Mutations in a nanobody designed against a Phascolarctobacterium acetyltransferase

The target was an exopolysaccharide biosynthesis protein acetyltransferase from Phascolarctobacterium, possibly a single domain of it. The site was a patch of strands and adjoining loops with polar, charged and hydrophobic side chains. All structures and binding outcomes here were computed by a prediction model, and none was measured experimentally.

Target: MIKLISKHLMRLKNTLYRRIKVFSFKCQYGNQFKAQKFHFREGFHIFIEESGVVQIGKNVFFNNNCSITSRKLVEIGDNCIFGENVKIYDHNHKFKDKNKLIAEQGFISEPVTIGNNCWISTNVTILKGVRIGANTVIGAGVIVYKDIPENSIIINKQDIINLGKDSI

Starting nanobody: QVQLQESGGGLVQAGGSLRLSCAASGRTSSIEFMAWFRQTPGKEREFVAAIHLSVDNTLYADSVKGRLTISRGNAKNTVSLQMNVLKPDDTAVYYCAAGRRFNFRSYDYWGQGTQVTVSS

This is the structural model for those sequences.
Amino acid sequence: MIKLISKHLMRLKNTLYRRIKVFSFKCQYGNQFKAQKFHFREGFHIFIEESGVVQIGKNVFFNNNCSITSRKLVEIGDNCIFGENVKIYDHNHKFKDKNKLIAEQGFISEPVTIGNNCWISTNVTILKGVRIGANTVIGAGVIVYKDIPENSIIINKQDIINLGKDSI
Amino acid sequence: QVQLQESGGGLVQAGGSLRLSCAASGRTSSIEFMAWFRQTPGKEREFVAAIHLSVDNTLYADSVKGRLTISRGNAKNTVSLQMNVLKPDDTAVYYCAAGRRFNFRSYDYWGQGTQVTVSS
Repeated sequence: MIKLISKHLMRLKNTLYRRIKVFSFKCQYGNQFKAQKFHFREGFHIFIEESGVVQIGKNVFFNNNCSITSRKLVEIGDNCIFGENVKIYDHNHKFKDKNKLIAEQGFISEPVTIGNNCWISTNVTILKGVRIGANTVIGAGVIVYKDIPENSIIINKQDIINLGKDSI
Repeated sequence: QVQLQESGGGLVQAGGSLRLSCAASGRTSSIEFMAWFRQTPGKEREFVAAIHLSVDNTLYADSVKGRLTISRGNAKNTVSLQMNVLKPDDTAVYYCAAGRRFNFRSYDYWGQGTQVTVSS
């Protein structure tokens, strides 16, 4: 019975953690942060800079250590699930002016949109300007830098070079 | 319900300018973005520009950056599209759209459209 009581206390703690953090985002960002009911585990961060906007649909889940950093727009549809350590950026530093430090060159920002019912696996990075269509699955460790049509599956490929036992 | 009324369309020579306007009325508390789309005959509607109604945030299609400017109008829930250096390729029916969320393809509410014709 101690195990059952500990389980209930942990559920309460997690609920309070999420409610406090969502309230903090609303206080900090006002109209720049819009979300329907969604859930996340620990280490979830939203950073909105300048006039960026983050919009999150209903029934969205983020596993541990996910973050969204927006200077323009990040929009996430309904019923999406995110693995651990997913990072979403809608901007890059400019870097091509040889006469300035990179930190002084400003940003290029382009909207990121994720359609309904997507599964974004662990360690995926989503880069500026990407449009991910609905019902899409993105495999673990993928870096997404191109638009993905709806109903897609994106996976990594490996080149396995078998050196044989005589070579090892 | 939200009603959208466009105005300001017409005929203009290439290189000229035109200003479209759209006013939203009705239950406007449910909208946060207003947008412009355009459609040429035989093609799908394409996104032109969007604006957030309460945050200084505008979005543009790549094809119109630097020539077309979306802004809030003088009246509440009114937006304009300033169209400069117009090309014949800008000829289309221009639709006002509004909704809660930004979308490149579809919004909750649409106007009837206004014709813009750019002659060479």

Numbering runs sequentially along each chain rather than by an antibody scheme. Every mutation was made in the nanobody, on the best design so far, called the working design.

1. Val55Ile lengthened a CDR2 side chain that lay against target Gln32 and Ser51. The mutant ranked worse. Isoleucine kept both contacts and also reached target Asn31, so the extra carbon may have crowded these polar loops.

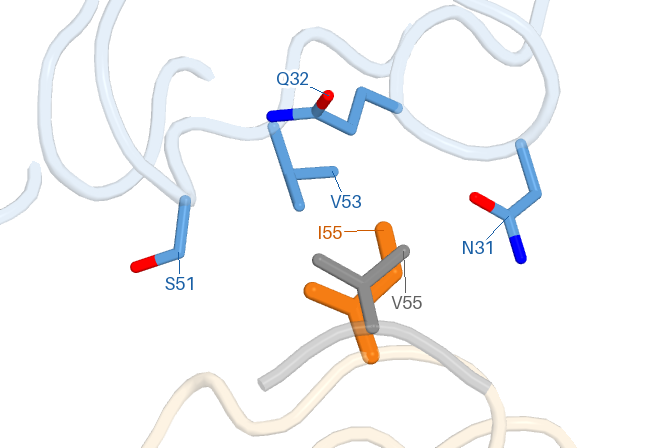
Val55Ile near target Asn31, Gln32, Ser51 and Val53, with the old side chain gray, the new one orange and target residues blue. Only one of the repeated predictions is pictured each time, with dashes for its possible hydrogen bonds; the text goes by what most predictions agree on, which may be fewer bonds.

2. Thr58Leu changed a CDR2 residue whose backbone hydrogen-bonded to target Lys72. Predicted binding weakened. The bond persisted, so the contacts did not explain the loss.

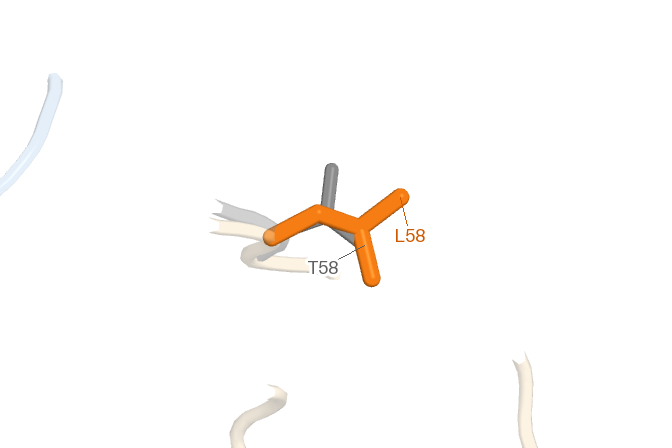
Thr58Leu, with no target residue close enough to draw.

3. Ser54Pro removed a CDR2 hydroxyl that hydrogen-bonded to target Asn31. The ranking stayed about the same, and serine was retained. Proline rested against Asn31 instead, while nanobody Arg101 traded its salt bridge to target Glu75 for other contacts. The serine's bond appeared dispensable.

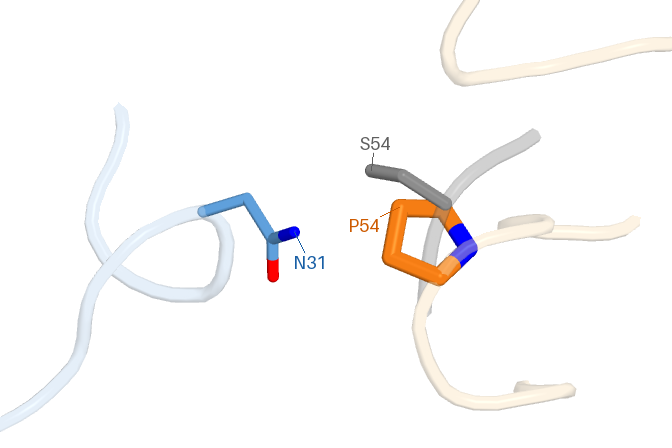
Ser54Pro beside target Asn31.

4. Ser54Leu and Leu59Phe were combined in CDR2, where the serine bonded to target Asn31 and the leucine touched target Lys72. The modelled interaction grew stronger, and this became the working design. Leu54 lay against Asn31, and Phe59 spanned target Lys72, Leu73 and Pro111. An aromatic ring plausibly suited that largely nonpolar surface, although neither mutation was tested alone.

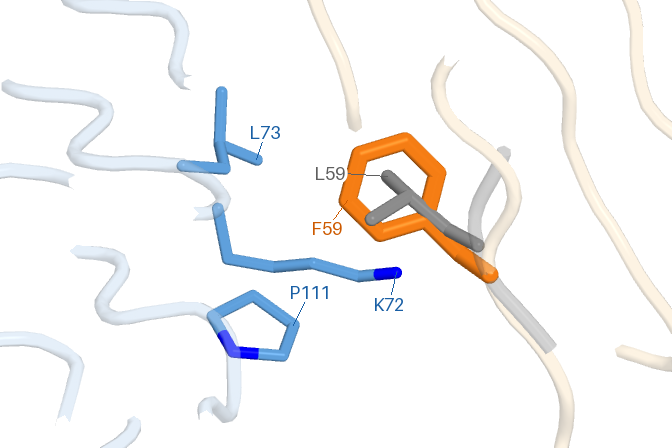
Leu59Phe with target Lys72, Leu73 and Pro111.

5. Phe104Asn replaced a CDR3 ring that leaned on target Arg131. Predicted binding was essentially unchanged, and phenylalanine stayed. Asparagine found no lasting partner, suggesting that the ring contributed little or that small shifts elsewhere compensated.

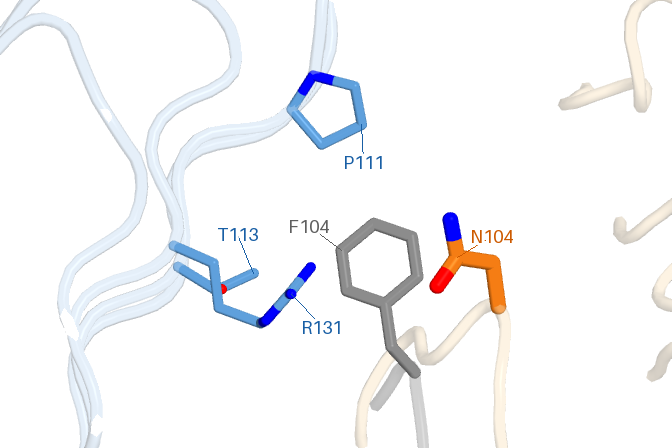
Phe104Asn near target Pro111, Thr113 and Arg131.

6. Arg101Asn altered a CDR3 residue that formed salt bridges with target Glu75 and Asp78 and a hydrogen bond to the backbone of target Ile76. This mutant ranked far worse, and the model could not place it reliably. A short, neutral amide probably lacked the reach and charge to engage the acidic pair.

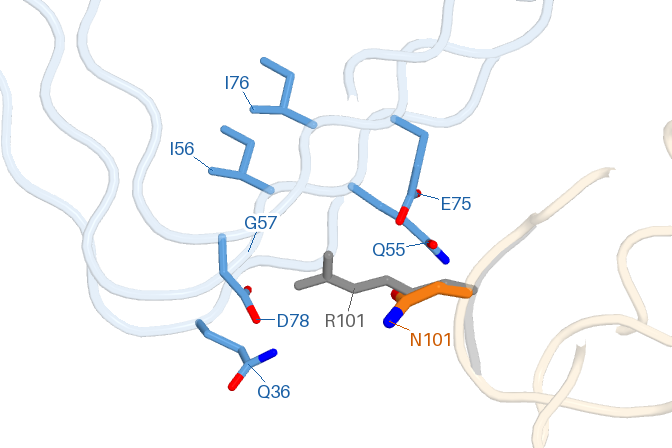
Arg101Asn overlaid on the working design's pose, near target Glu75, Ile76 and Asp78.

7. Phe33Pro took away a CDR1 ring that rested on target Gln55. The modelled interaction became much weaker, leaving the binding mode uncertain. Either the missing ring or proline's constraint on the backbone could have been responsible.

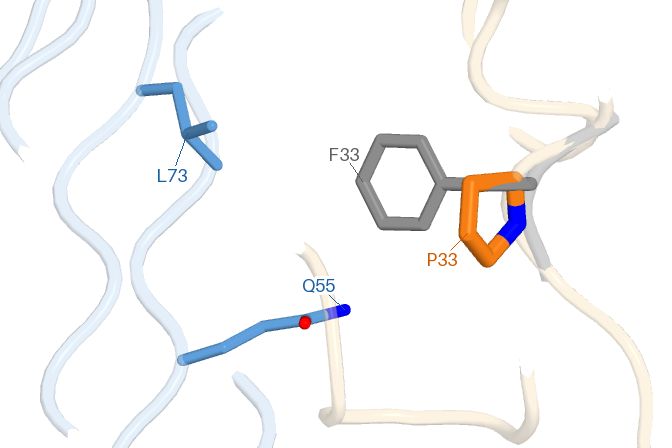
Phe33Pro overlaid on the working design's pose, near target Gln55 and Leu73.

8. Phe59Leu and Arg101Lys changed the residues contacting target Lys72, Leu73 and Pro111, and target Glu75, Ile76 and Asp78, respectively. Together they were predicted to weaken binding greatly, and no dependable pose emerged. Leucine offers less surface than phenylalanine, and lysine keeps arginine's charge with fewer hydrogen-bond donors, but their effects could not be separated.

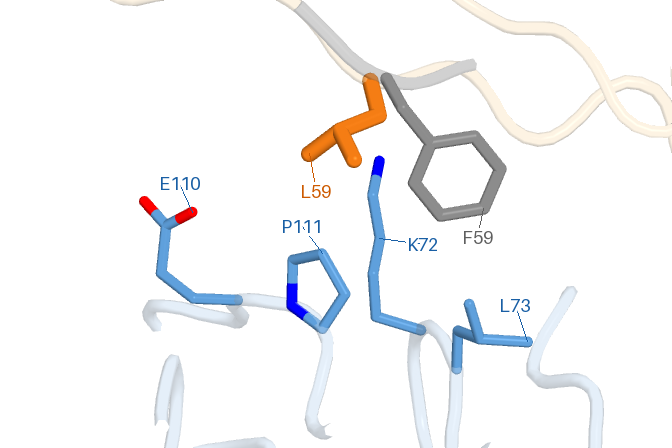
Phe59Leu overlaid on the working design's pose, near target Lys72, Leu73, Glu110 and Pro111.

9. Thr58Val and Phe59Leu altered neighbors in CDR2, one bonded through its backbone to target Lys72 and the other covering target Lys72, Leu73 and Pro111. The pair ranked much worse and could not be positioned with confidence. Loss of the ring, shared with the previous mutant, was a plausible cause, though the missing threonine hydroxyl may also have mattered.

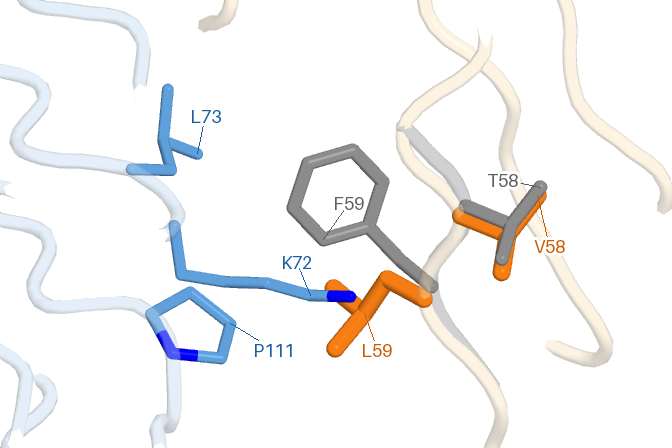
Thr58Val and Phe59Leu overlaid on the working design's pose, near target Lys72, Leu73 and Pro111.

10. Phe102Asn put an amide in place of a CDR3 ring lying on target Leu73 and Thr113. Predicted binding fell sharply, with no trustworthy pose. A small polar group was probably a poor cover for the hydrophobic Leu73.

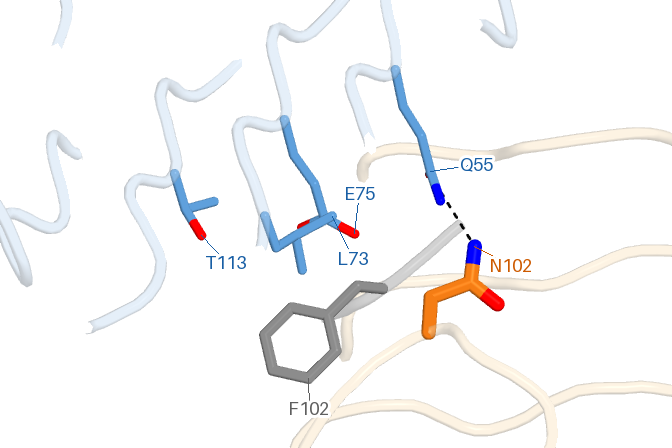
Phe102Asn near target Gln55, Leu73, Glu75 and Thr113.

11. Arg101Ser shortened the side chain that bridged to target Glu75 and Asp78. The modelled interaction was far weaker, and its geometry was unresolved. As with asparagine, the loss of length and positive charge was the likely reason.

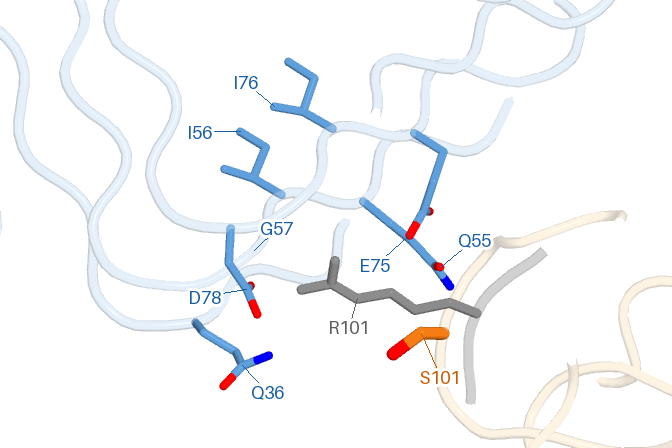
Arg101Ser overlaid on the working design's pose, near target Glu75, Ile76 and Asp78.

12. Phe33Tyr and Asn57Leu modified the CDR1 ring on target Gln55 and the CDR2 residue that hydrogen-bonded to the backbone of target Ser51 and Lys72. The mutant ranked far below the working design and had no reliable placement. Leucine's side chain cannot form such bonds, but the added tyrosine hydroxyl could also have interfered.

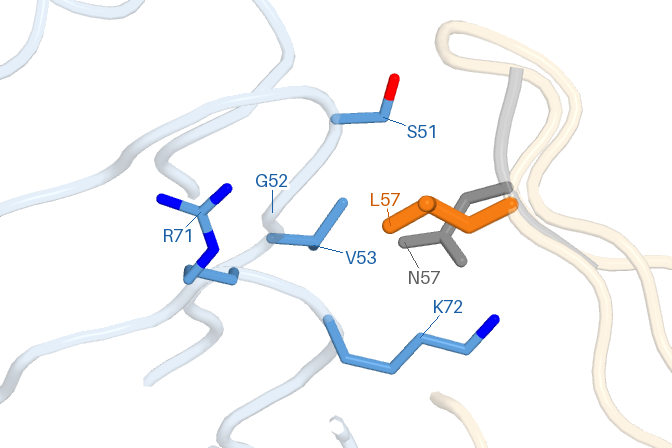
Asn57Leu overlaid on the working design's pose, near target Ser51, Val53 and Lys72.

13. Glu32Tyr replaced a CDR1 carboxylate that made a salt bridge with target Lys34 and a hydrogen bond with target Gln55. It was predicted to strengthen binding and was carried forward. Tyrosine lay against both residues, while nanobody His52 gained a hydrogen bond to Gln55 and nanobody Phe33 reached target Leu73. Covering these long side chains with a ring may have been worth more than an exposed ion pair.

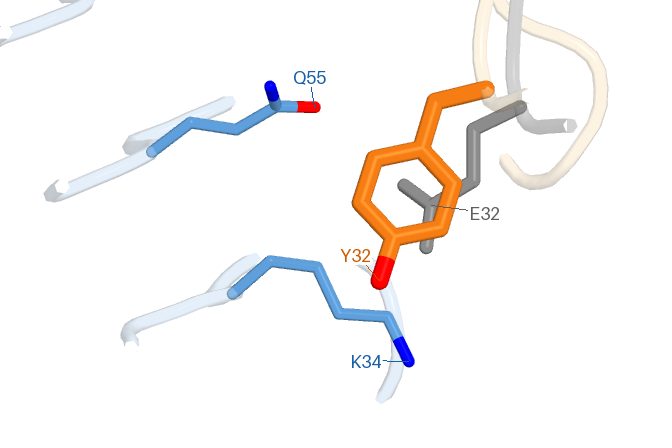
Glu32Tyr with target Lys34 and Gln55.

14. Ser29Asp added negative charge at a CDR1 position with no persistent target contact. The mutant ranked worse. Aspartate likewise had no stable partner, leaving the decline unexplained by contacts.

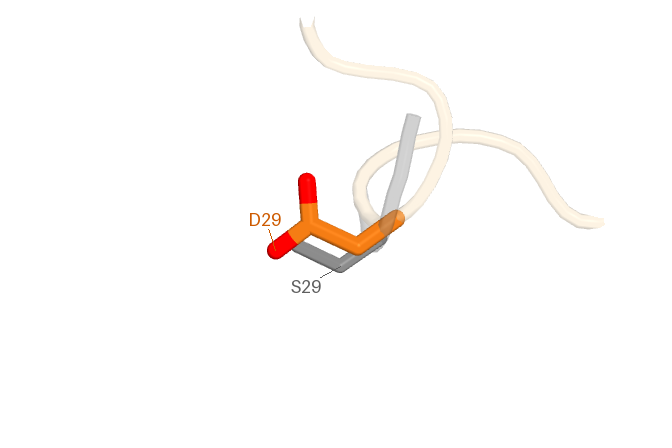
Ser29Asp, with no target residue close enough to draw.

15. Phe102Leu changed the CDR3 residue that now touched target Leu73 and Pro111 and bonded through its backbone to target Glu75. The modelled interaction held about level, and phenylalanine was kept. Leucine preserved all these contacts, and nanobody Arg105 gained a salt bridge to target Glu150. Set beside the asparagine result, this suggested a need for hydrophobic bulk rather than aromaticity.

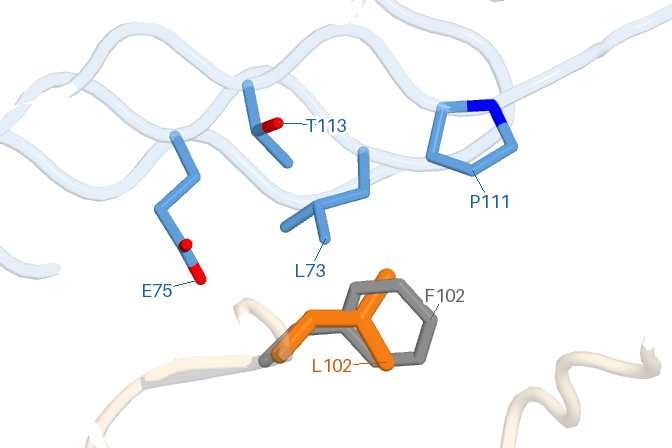
Phe102Leu with target Leu73, Glu75, Pro111 and Thr113.

16. Arg101His replaced the arginine, which by now lay against target Glu75, formed a salt bridge with target Asp78 and hydrogen-bonded to target Asn116. Predicted binding weakened. Histidine touched and hydrogen-bonded to Glu75 but lost the other partners, probably because it is shorter and mostly uncharged. Its Glu75 bond may explain why it cost less than asparagine or serine, although those were tested in an earlier design.

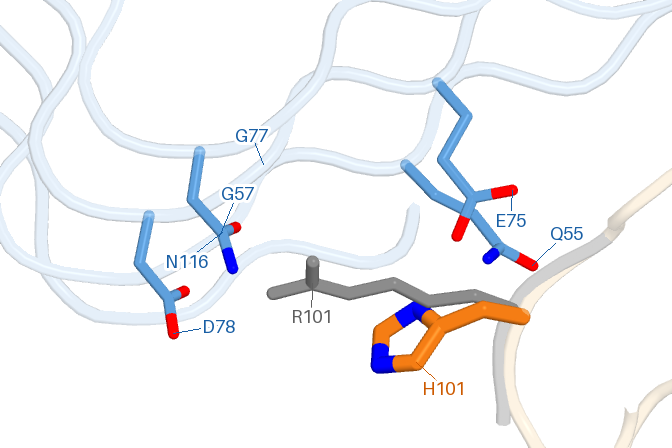
Arg101His near target Glu75, Gly77, Asp78 and Asn116.

17. Phe59Tyr added a hydroxyl to the CDR2 ring on target Lys72, Leu73 and Pro111. The mutant ranked far worse, and the model settled on no convincing complex. The hydroxyl may have lacked room or a bonding partner on this nonpolar surface.

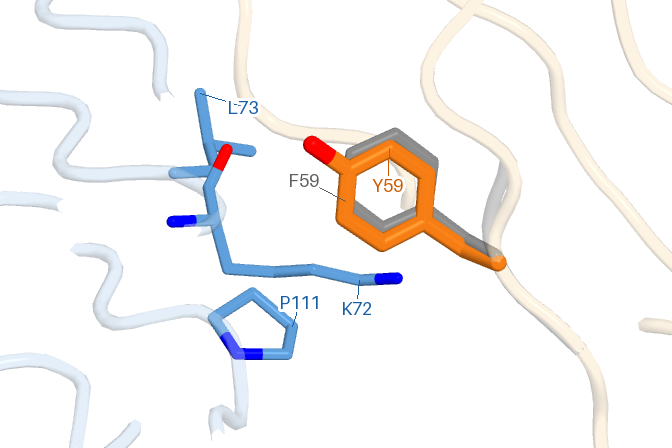
Phe59Tyr overlaid on the working design's pose, near target Lys72, Leu73 and Pro111.

18. Asp108Ala removed a CDR3 carboxylate that had no lasting contact with the target. The modelled interaction strengthened, and the mutation was kept. Alanine made no steady contact either, but nanobody Arg105 formed a salt bridge with target Glu150, while nanobody Asp62 came near the like-charged target Glu110. The benefit was presumably indirect, perhaps from a shifted loop or less negative charge near an acidic surface.

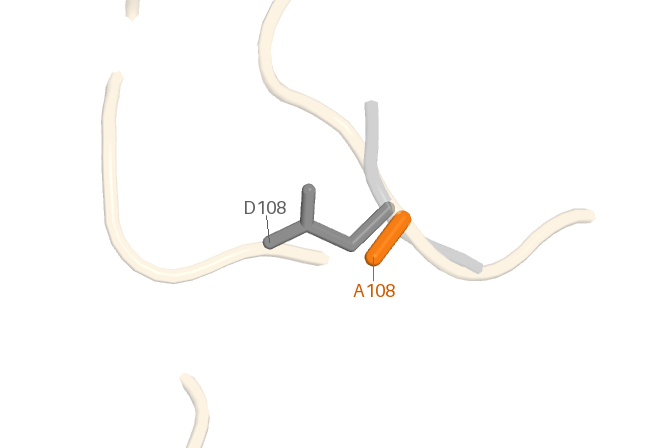
Asp108Ala, with no target residue close enough to draw.

The best design overall carried Glu32Tyr, Ser54Leu, Leu59Phe and Asp108Ala. It ranked far better than the starting nanobody, and its interface was predicted with confidence.

Final nanobody: QVQLQESGGGLVQAGGSLRLSCAASGRTSSIYFMAWFRQTPGKEREFVAAIHLLVDNTFYADSVKGRLTISRGNAKNTVSLQMNVLKPDDTAVYYCAAGRRFNFRSYAYWGQGTQVTVSS

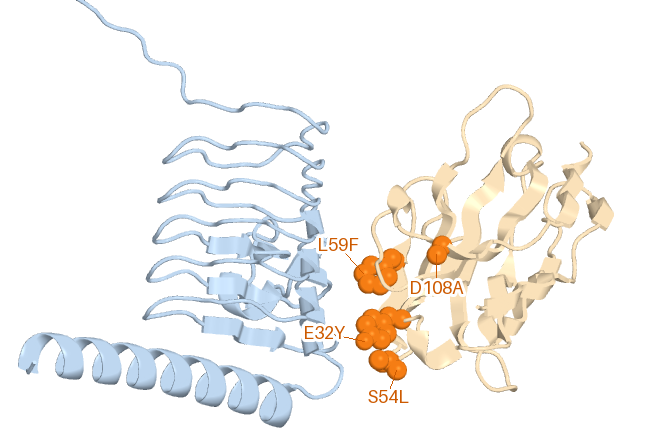
The final complex, with the target pale blue, the nanobody pale orange and side chains that differ from the start as orange spheres.

The predictions favored a binder that covered the target's Leu73 and Pro111 with hydrophobic side chains and met its Glu75 and Asp78 with a long, positively charged one. In the nanobody, this meant phenylalanine at 59, phenylalanine or leucine at 102, and arginine at 101. Tyrosine at 32 was preferred to glutamate against target Lys34, valine to isoleucine at 55, and alanine to aspartate at 108. Phe33, Thr58 and Asn57 were best left in place, although Asn57, which bonded to the target backbone, was never changed alone. Positions 54 and 104 appeared more tolerant. The predictions argued against shorter neutral residues at 101, a small polar residue at 102, a ring hydroxyl at 59, proline at 33 and aspartate at 29.